# Mutating a nanobody against a VapC toxin

The target is a VapC family toxin of a type II toxin-antitoxin system, from an Actinomycetes bacterium: MRLLLDTHVAIWFFEDPGLLTNEAREVVEDSANVSYLSAASVWEWALKQALGRISTPTELDAGAVRAGFEELPVTWAHGRAAAALPALHGDPFDRILVAQATLEDLVLLTRDRRVAQYPIATMLA

The starting binder is a nanobody, numbered sequentially along its chain: QVQLQESGGGLVQAGGSLRLSCAVSGIIFSKAIMYWYRQAPGKQRELVAIIFPLGMTEYADSAKGRFTISRDNTKNTVYLQMDNLKPEDTAVYYCNALNKNGSYWGQGTQVTVSS

The predicted pose of the binder on its target:
């Protein structure tokens, strides 16, 4: 499977995997699968840290490197696809992740019910 | 080589119907987001409809309730069913595909709606 972890799922996997469902943790830990971390998630997390909304020093990109995740850059195609999405969810970070899951054929690991409303492959995490 | 080829345009009386087709080759069609756009003389190209790989659709306000976008992944073809056509629907209609590698355009098909 080719997996895309949303921002909070990635943080939980790096800091406290017990917060994930057993299924989500097992697929991310399975070496037969490829896990991706989006540049949009790195942006979201760094912005929240800069605004003082998060006290932990965790850097998502460093965590992804240690866990062997692949970098997923945000492309022009991802931007166009995000703009085409229906207005089910207003968060631009989540809209980019949905667009990336669509165009890159990824299973999006998320706990957000609004993200799961999009007709994409999702897994409860 | 990516090719998008529209067909099904023509002249139709107001209140009539047309079905446009766009055959796609050179990309994995089932993974592409497909669009219909139109451009009337002297106007900017405008969005008509969108269909996502798993079948979610979006429509411009001018198309809602009258037009239906659909796709057949076994034929690599996207369709636009246009019902209750009006003279203001007269335009060149363009098929557009978006995948991870970029955006691809057809050459367009003329739709003319007479009163």
């Amino acid at each position: 499977m080719r997996l895309l972890l949303d921002t909070h799922v990635a943080i939980w996997f790096f800091e406290d995997p017990g917060l994930l469902t057993n299924e989500a943790r097992e697929v991310v830990e399975d070496s037969a699968n490829v896990s991706y971390l989006s540049a949009a998630s790195v942006w979201e997390w760094a912005l929240k840290q800069a605004l003082g909304r998060i006290s932990t020093p965790t850097e998502l990109d460093a965590g992804a490197v240690r866990a062997g995740f692949e970098e997923l850059p945000v492309t022009w195609a991802h931007g166009r696809a995000a703009a085409a999405l229906p207005a089910l969810h207003g968060d631009p970070f989540d809209r980019i992740l949905v667009a990336q899951a669509t165009l890159e054929d990824l299973v999006l690991l998320t706990r957000d019910r609004r993200v799961a409303q999009y007709p994409i492959a999702t897994m409860l995490a | 080589q990516v090719q998008l080829q529209e067909s099904g345009g023509g002249l139709v009386q107001a209140g009539g119907s047309l079905r446009l087709s766009c055959a796609v080759s050179g990309i994995i069609f089932s993974k592409a987001i497909m669009y219909w756009y139109r451009q009337a003389p002297g106007k900017q190209r405008e969005l008509v409809a969108i269909i996502f790989p798993l079948g979610m659709t979006e429509y411009a306000d001018s198309a809602k309730g009258r037009f239906t976008i659909s796709r057949d992944n076994t034929k690599n073809t996207v369709y636009l069913q246009m019902d209750n056509l009006k003279p203001e629907d007269t335009a060149v209609y363009y098929c557009n595909a978006l995948n991870k590698n970029g955006s691809y355009w057809g050459q367009g098909t003329q739709v003319t709606v007479s009163s």

All structures and changes in binding described here are computed predictions, unconfirmed by measurement.

## Round 1: L54K

The binder's L54, in CDR2, rests against target loop residues P119 and I120. Would we expect L54K to bind less well than the starting design?

No, better binding is predicted, and L54K becomes the incumbent, our best design so far. The lysine keeps P119 but loses I120. Perhaps its carbon chain covers the proline while its charged tip stays in water.

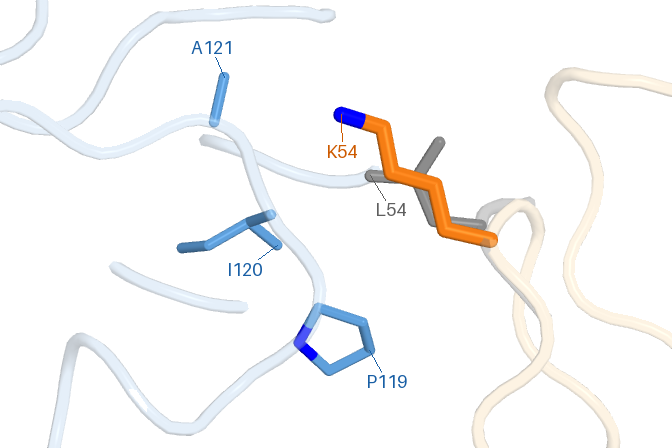
L54K near target P119, I120 and A121, with the old side chain gray, the new one orange and target residues blue. Here and below, any dashes link polar atoms that lie close in one sampled model; the discussion ignores those that don't recur across predictions.

## Round 2: F52M + P53D + S103I

In CDR2, F52 lies against target A84, L85 and P86, and P53 meets target T102. In CDR3, S103 grazes target R80. Would F52M + P53D + S103I make binding worse or better?

Much worse, by prediction, and no reliable bound structure emerges. Losing an aromatic ring or a loop-stiffening proline could be costly, but we cannot separate the mutations.

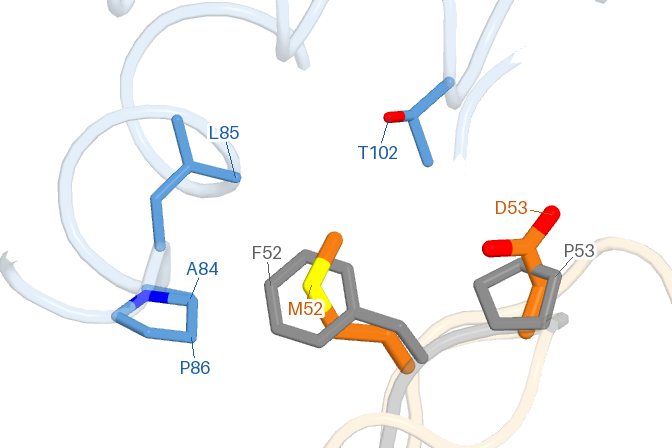
F52M and P53D with target A84, L85, P86 and T102.

## Round 3: L98T

The binder's L98, in CDR3, sits on the target helix at A77, R80 and A81. What verdict would you give L98T?

Strongly unfavourable: predicted binding drops sharply, and the binder cannot be placed with confidence. Threonine is shorter and more polar, so it probably covers the alanines poorly.

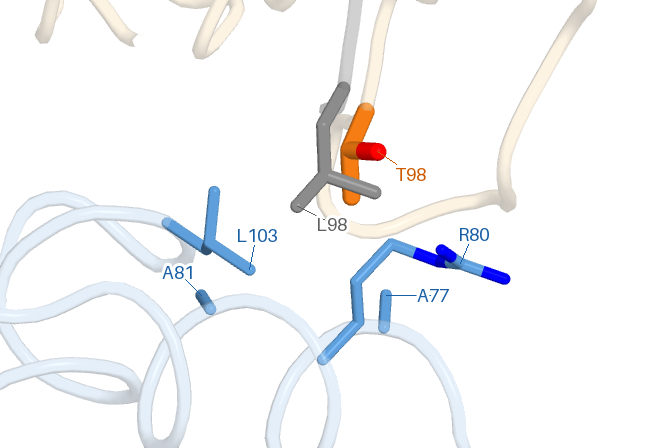
L98T with target A77, R80, A81 and L103.

## Round 4: F52Y

F52Y adds a hydroxyl to the binder's ring beside target A84, L85 and P86. Does that leave binding better or worse than the incumbent's?

Far worse in the prediction, with no dependable binding geometry. This nonpolar spot may offer the hydroxyl neither room nor a hydrogen-bond partner.

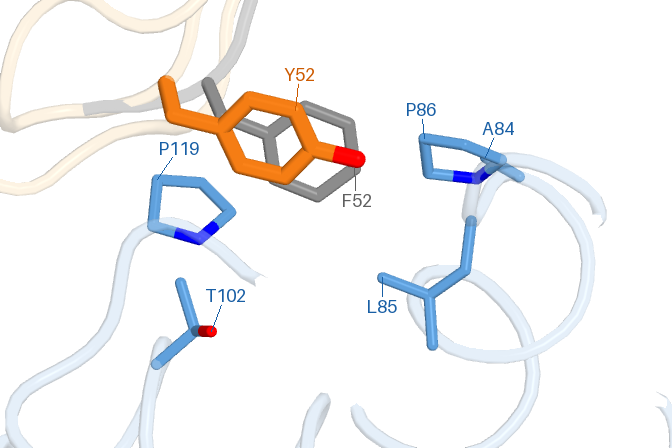
F52Y with target A84, L85, P86, T102 and P119.

## Round 5: K31R + L98V + S103E

In CDR1, K31 forms a salt bridge with target D105. The binder's L98 covers target A77, R80 and A81, while S103 brushes R80. Would we expect K31R + L98V + S103E to bind less well?

Yes, much weaker binding is expected, and the complex is left uncertain. Valine shortens position 98 as threonine did, which makes it a suspect, though the other mutations may contribute.

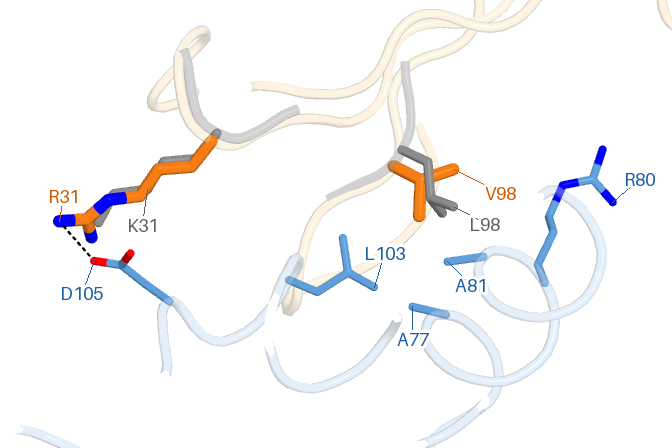
L98V and K31R with target A77, R80, A81, L103 and D105.

## Round 6: I33Y + E58Y + S103E

The binder's I33, in CDR1, nestles among target A81, T102 and L103. Its E58, in CDR2, meets target P86, and S103 skims R80. Would I33Y + E58Y + S103E hurt binding or help it?

It is predicted to hurt badly, and no trustworthy arrangement is found. Tyrosine may be too bulky between the helices at position 33, but that mutation is not tested alone.

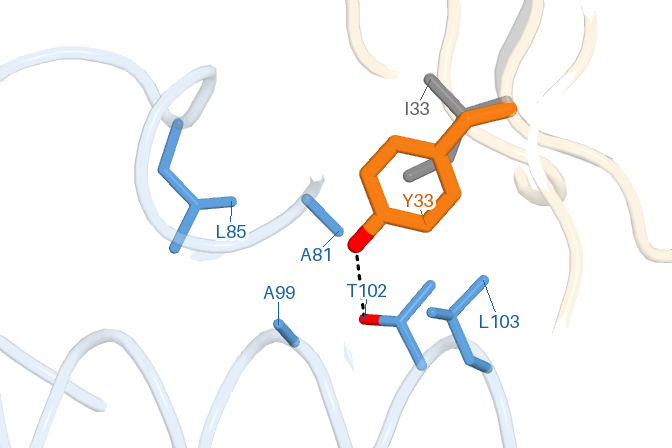
I33Y with target A81, L85, A99, T102 and L103.

## Round 7: K31L

K31L replaces the binder lysine that pairs with target D105. What is your verdict?

Favourable: predicted binding rises, and K31L joins L54K in the incumbent. Leucine lies against D105 with no salt bridge. An exposed ion pair may be worth little because water competes for both charges, although the contacts do not explain the gain.

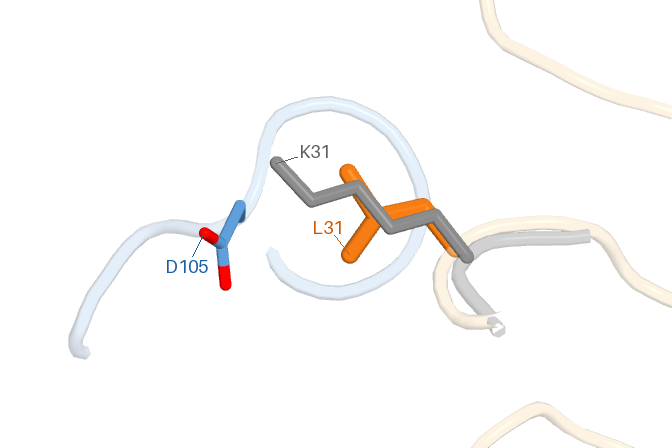
K31L beside target D105.

## Round 8: I50L

The binder's I50, in CDR2, touches target A84. Does I50L leave binding better or worse?

Neither: predicted binding is about equal, so the incumbent stands. Leucine still touches A84, and the binder's F52 now reaches target T102. Either isomer seems able to cover the small alanine.

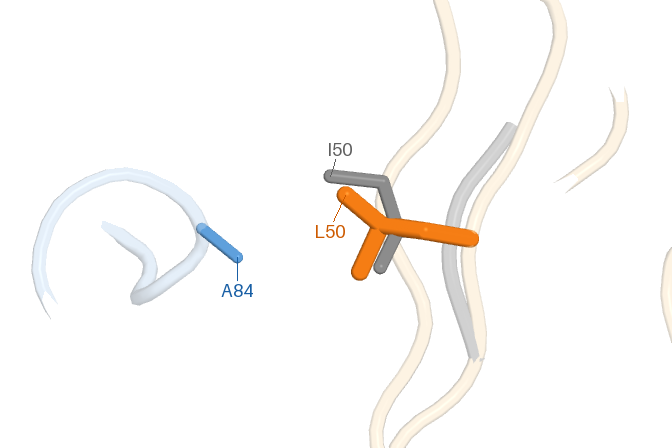
I50L beside target A84.

## Round 9: T57R

The binder's T57, in CDR2, makes no lasting contact with the target. Would we expect T57R to weaken binding?

No, comparable binding is expected, and the incumbent is unchanged. Arginine finds no stable partner either, presumably because it faces solvent.

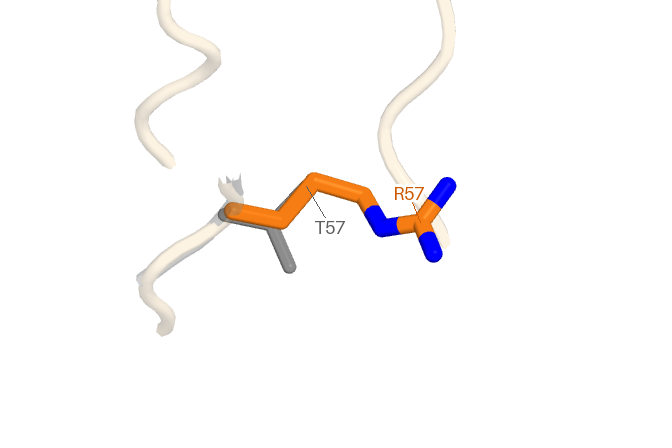
T57R, with no target residue close enough to draw.

## Round 10: Y35W + M56I + N99W

The binder's Y35 touches target A84, and M56, in CDR2, spans target P86, Y118 and P119. N99, in CDR3, only skirts target A77 and L103. Would Y35W + M56I + N99W make binding worse or better?

Far worse, as modelled, and the binder's placement is uncertain. The tryptophans may crowd the interface, or isoleucine's branch near the backbone may fit poorly. We cannot tell which.

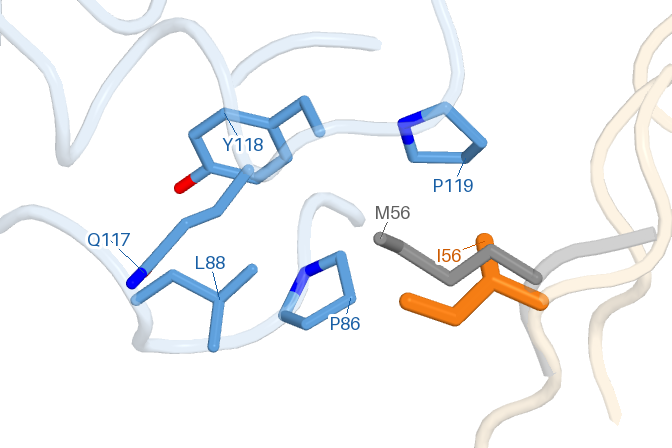
M56I with target P86, L88, Q117, Y118 and P119.

## Round 11: K54L

The binder's K54 rests on target P119. What verdict would you give K54L, which restores the original leucine while keeping L31?

Strongly unfavourable: computed binding falls steeply, with no credible bound structure, so K54 stays. The direction agrees with round 1, but the contacts do not explain the size, since leucine sat against this loop in the starting design.

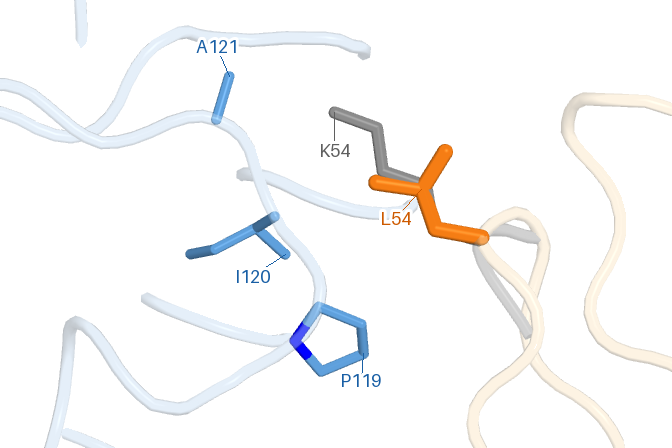
K54L with target P119, I120 and A121.

## Round 12: M56L + T57R + E58N

In CDR2, M56 contacts target P86, Y118 and P119, T57 has no regular partner, and E58 meets P86. Does M56L + T57R + E58N leave binding better or worse?

Far better, by prediction, and all three enter the incumbent. L56 keeps methionine's partners, R57 grazes P86, and N58 retains P86 while hydrogen bonding to the backbone of target A84. The binder's F52 also gains T102, and K54 gains I120.

Asparagine's amide can donate a hydrogen bond, which glutamate's carboxylate cannot, and leucine is less flexible than methionine. Both may help the loop settle. T57R was neutral alone, but no single mutation can be given the credit.

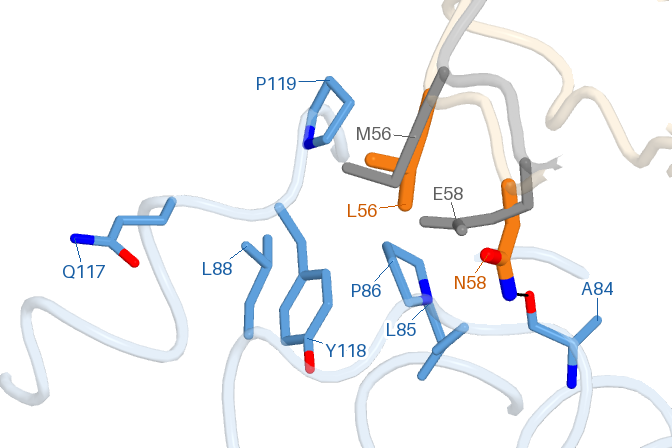
M56L and E58N with target A84, L85, P86, Y118 and P119.

## Round 13: Y35K

The binder's Y35 lays its ring against target A84. Would we expect Y35K to bind less well?

Yes, weaker binding is expected, and the tyrosine stays. Lysine holds no lasting contact. It probably leaves A84 less covered, and its charge may be unwelcome near target R80.

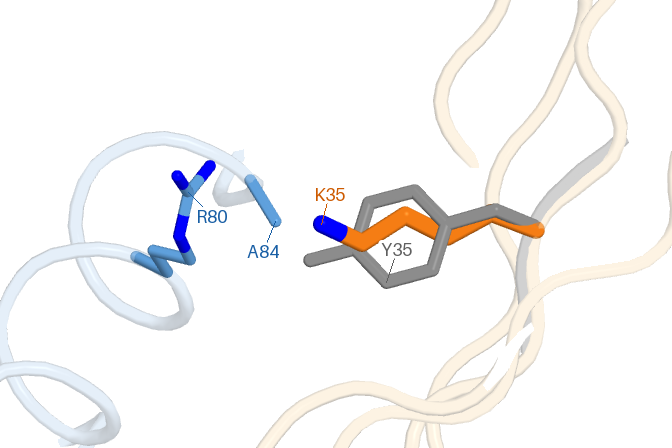
Y35K with target R80 and A84.

## Round 14: P53S + N58D + S103T

The binder's P53 meets target T102, N58 bonds to the A84 backbone and touches P86, and S103 brushes R80. Would P53S + N58D + S103T make binding worse or better?

Much worse, the prediction says. S53 only grazes T102, while D58 loses the hydrogen bond and most of its contact with P86. The binder's F52 loses T102 and L56 loses Y118, although T103 sits more closely against R80. Aspartate cannot donate the bond and serine may loosen CDR2, but neither effect is isolated.

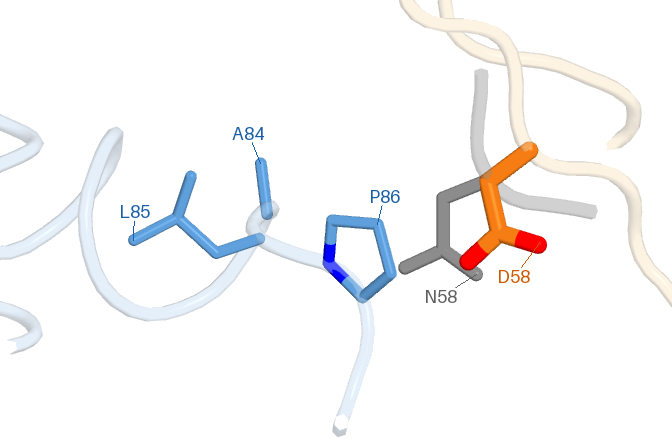
N58D with target A84, L85 and P86.

## Round 15: K54V

The binder's K54 now lies along target P119 and I120. What is your verdict on K54V?

Strongly unfavourable, with a large predicted loss of binding. Valine keeps P119 but loses I120. Reach is unlikely to be the whole story, since leucine touched both and still trailed lysine. A flexible chain with a charged tip may suit this loop better.

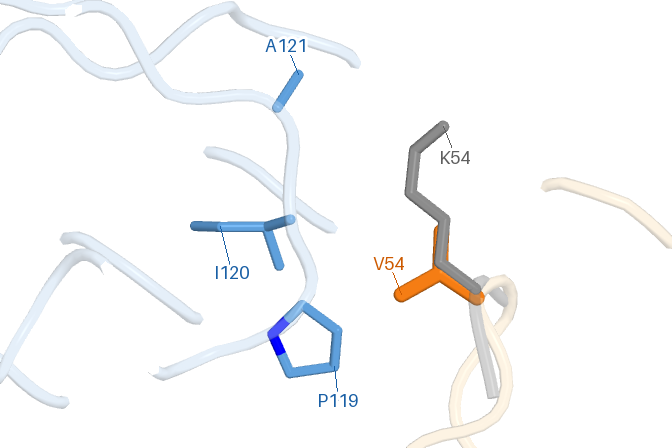
K54V with target P119, I120 and A121.

## Round 16: F52W

The binder's F52 now contacts target A84, L85 and T102. Does F52W leave binding better or worse?

Worse, by prediction, so phenylalanine stays. Tryptophan keeps those partners, adds target A81 and V98, and hydrogen bonds to the A84 backbone, while the binder's I33 loses T102. The larger ring may disturb its neighbours, so added contacts need not mean a better fit.

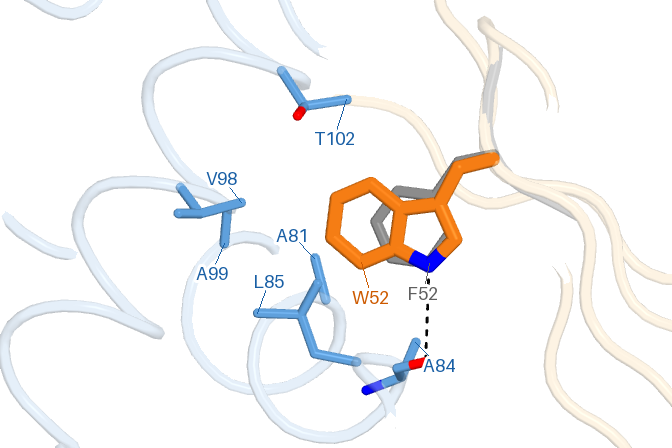
F52W with target A81, A84, L85, V98, A99 and T102.

## What this target asks of a binder

The best design is the round 12 incumbent, K31L + L54K + M56L + T57R + E58N. Its modelled interface is confident, and it is predicted to bind far better than the starting design.

Its sequence is: QVQLQESGGGLVQAGGSLRLSCAVSGIIFSLAIMYWYRQAPGKQRELVAIIFPKGLRNYADSAKGRFTISRDNTKNTVYLQMDNLKPEDTAVYYCNALNKNGSYWGQGTQVTVSS

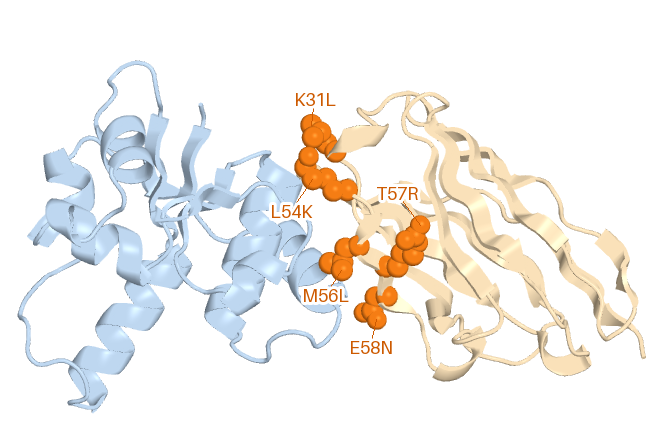
The final complex, with the target pale blue, the binder pale orange and side chains that differ from the start as orange spheres.

The predictions favor closely fitted, mostly nonpolar side chains over the target's helices. They prefer leucine at binder position 98 against A77, R80 and A81, and phenylalanine at 52 against A84, L85 and T102. Target A84 is also covered by tyrosine at 35 and either isoleucine or leucine at 50. The binder's I33 and P53 meet T102 and look worth keeping, though they were changed only in combinations. Its K100 touches target E104 and was never varied.

Along the target's loops, the predictions favor lysine at binder position 54 beside P119 and I120, and leucine at 31 despite the lost salt bridge to D105. They also favor L56, R57 and N58 as a set, with leucine covering P86, Y118 and P119 and asparagine bonding to the A84 backbone.

They argue against tyrosine or tryptophan at 52, threonine at 98, lysine at 35, and leucine or valine at 54. With less certainty, they also discourage valine at 98, aspartate at 58 and added bulk at 33.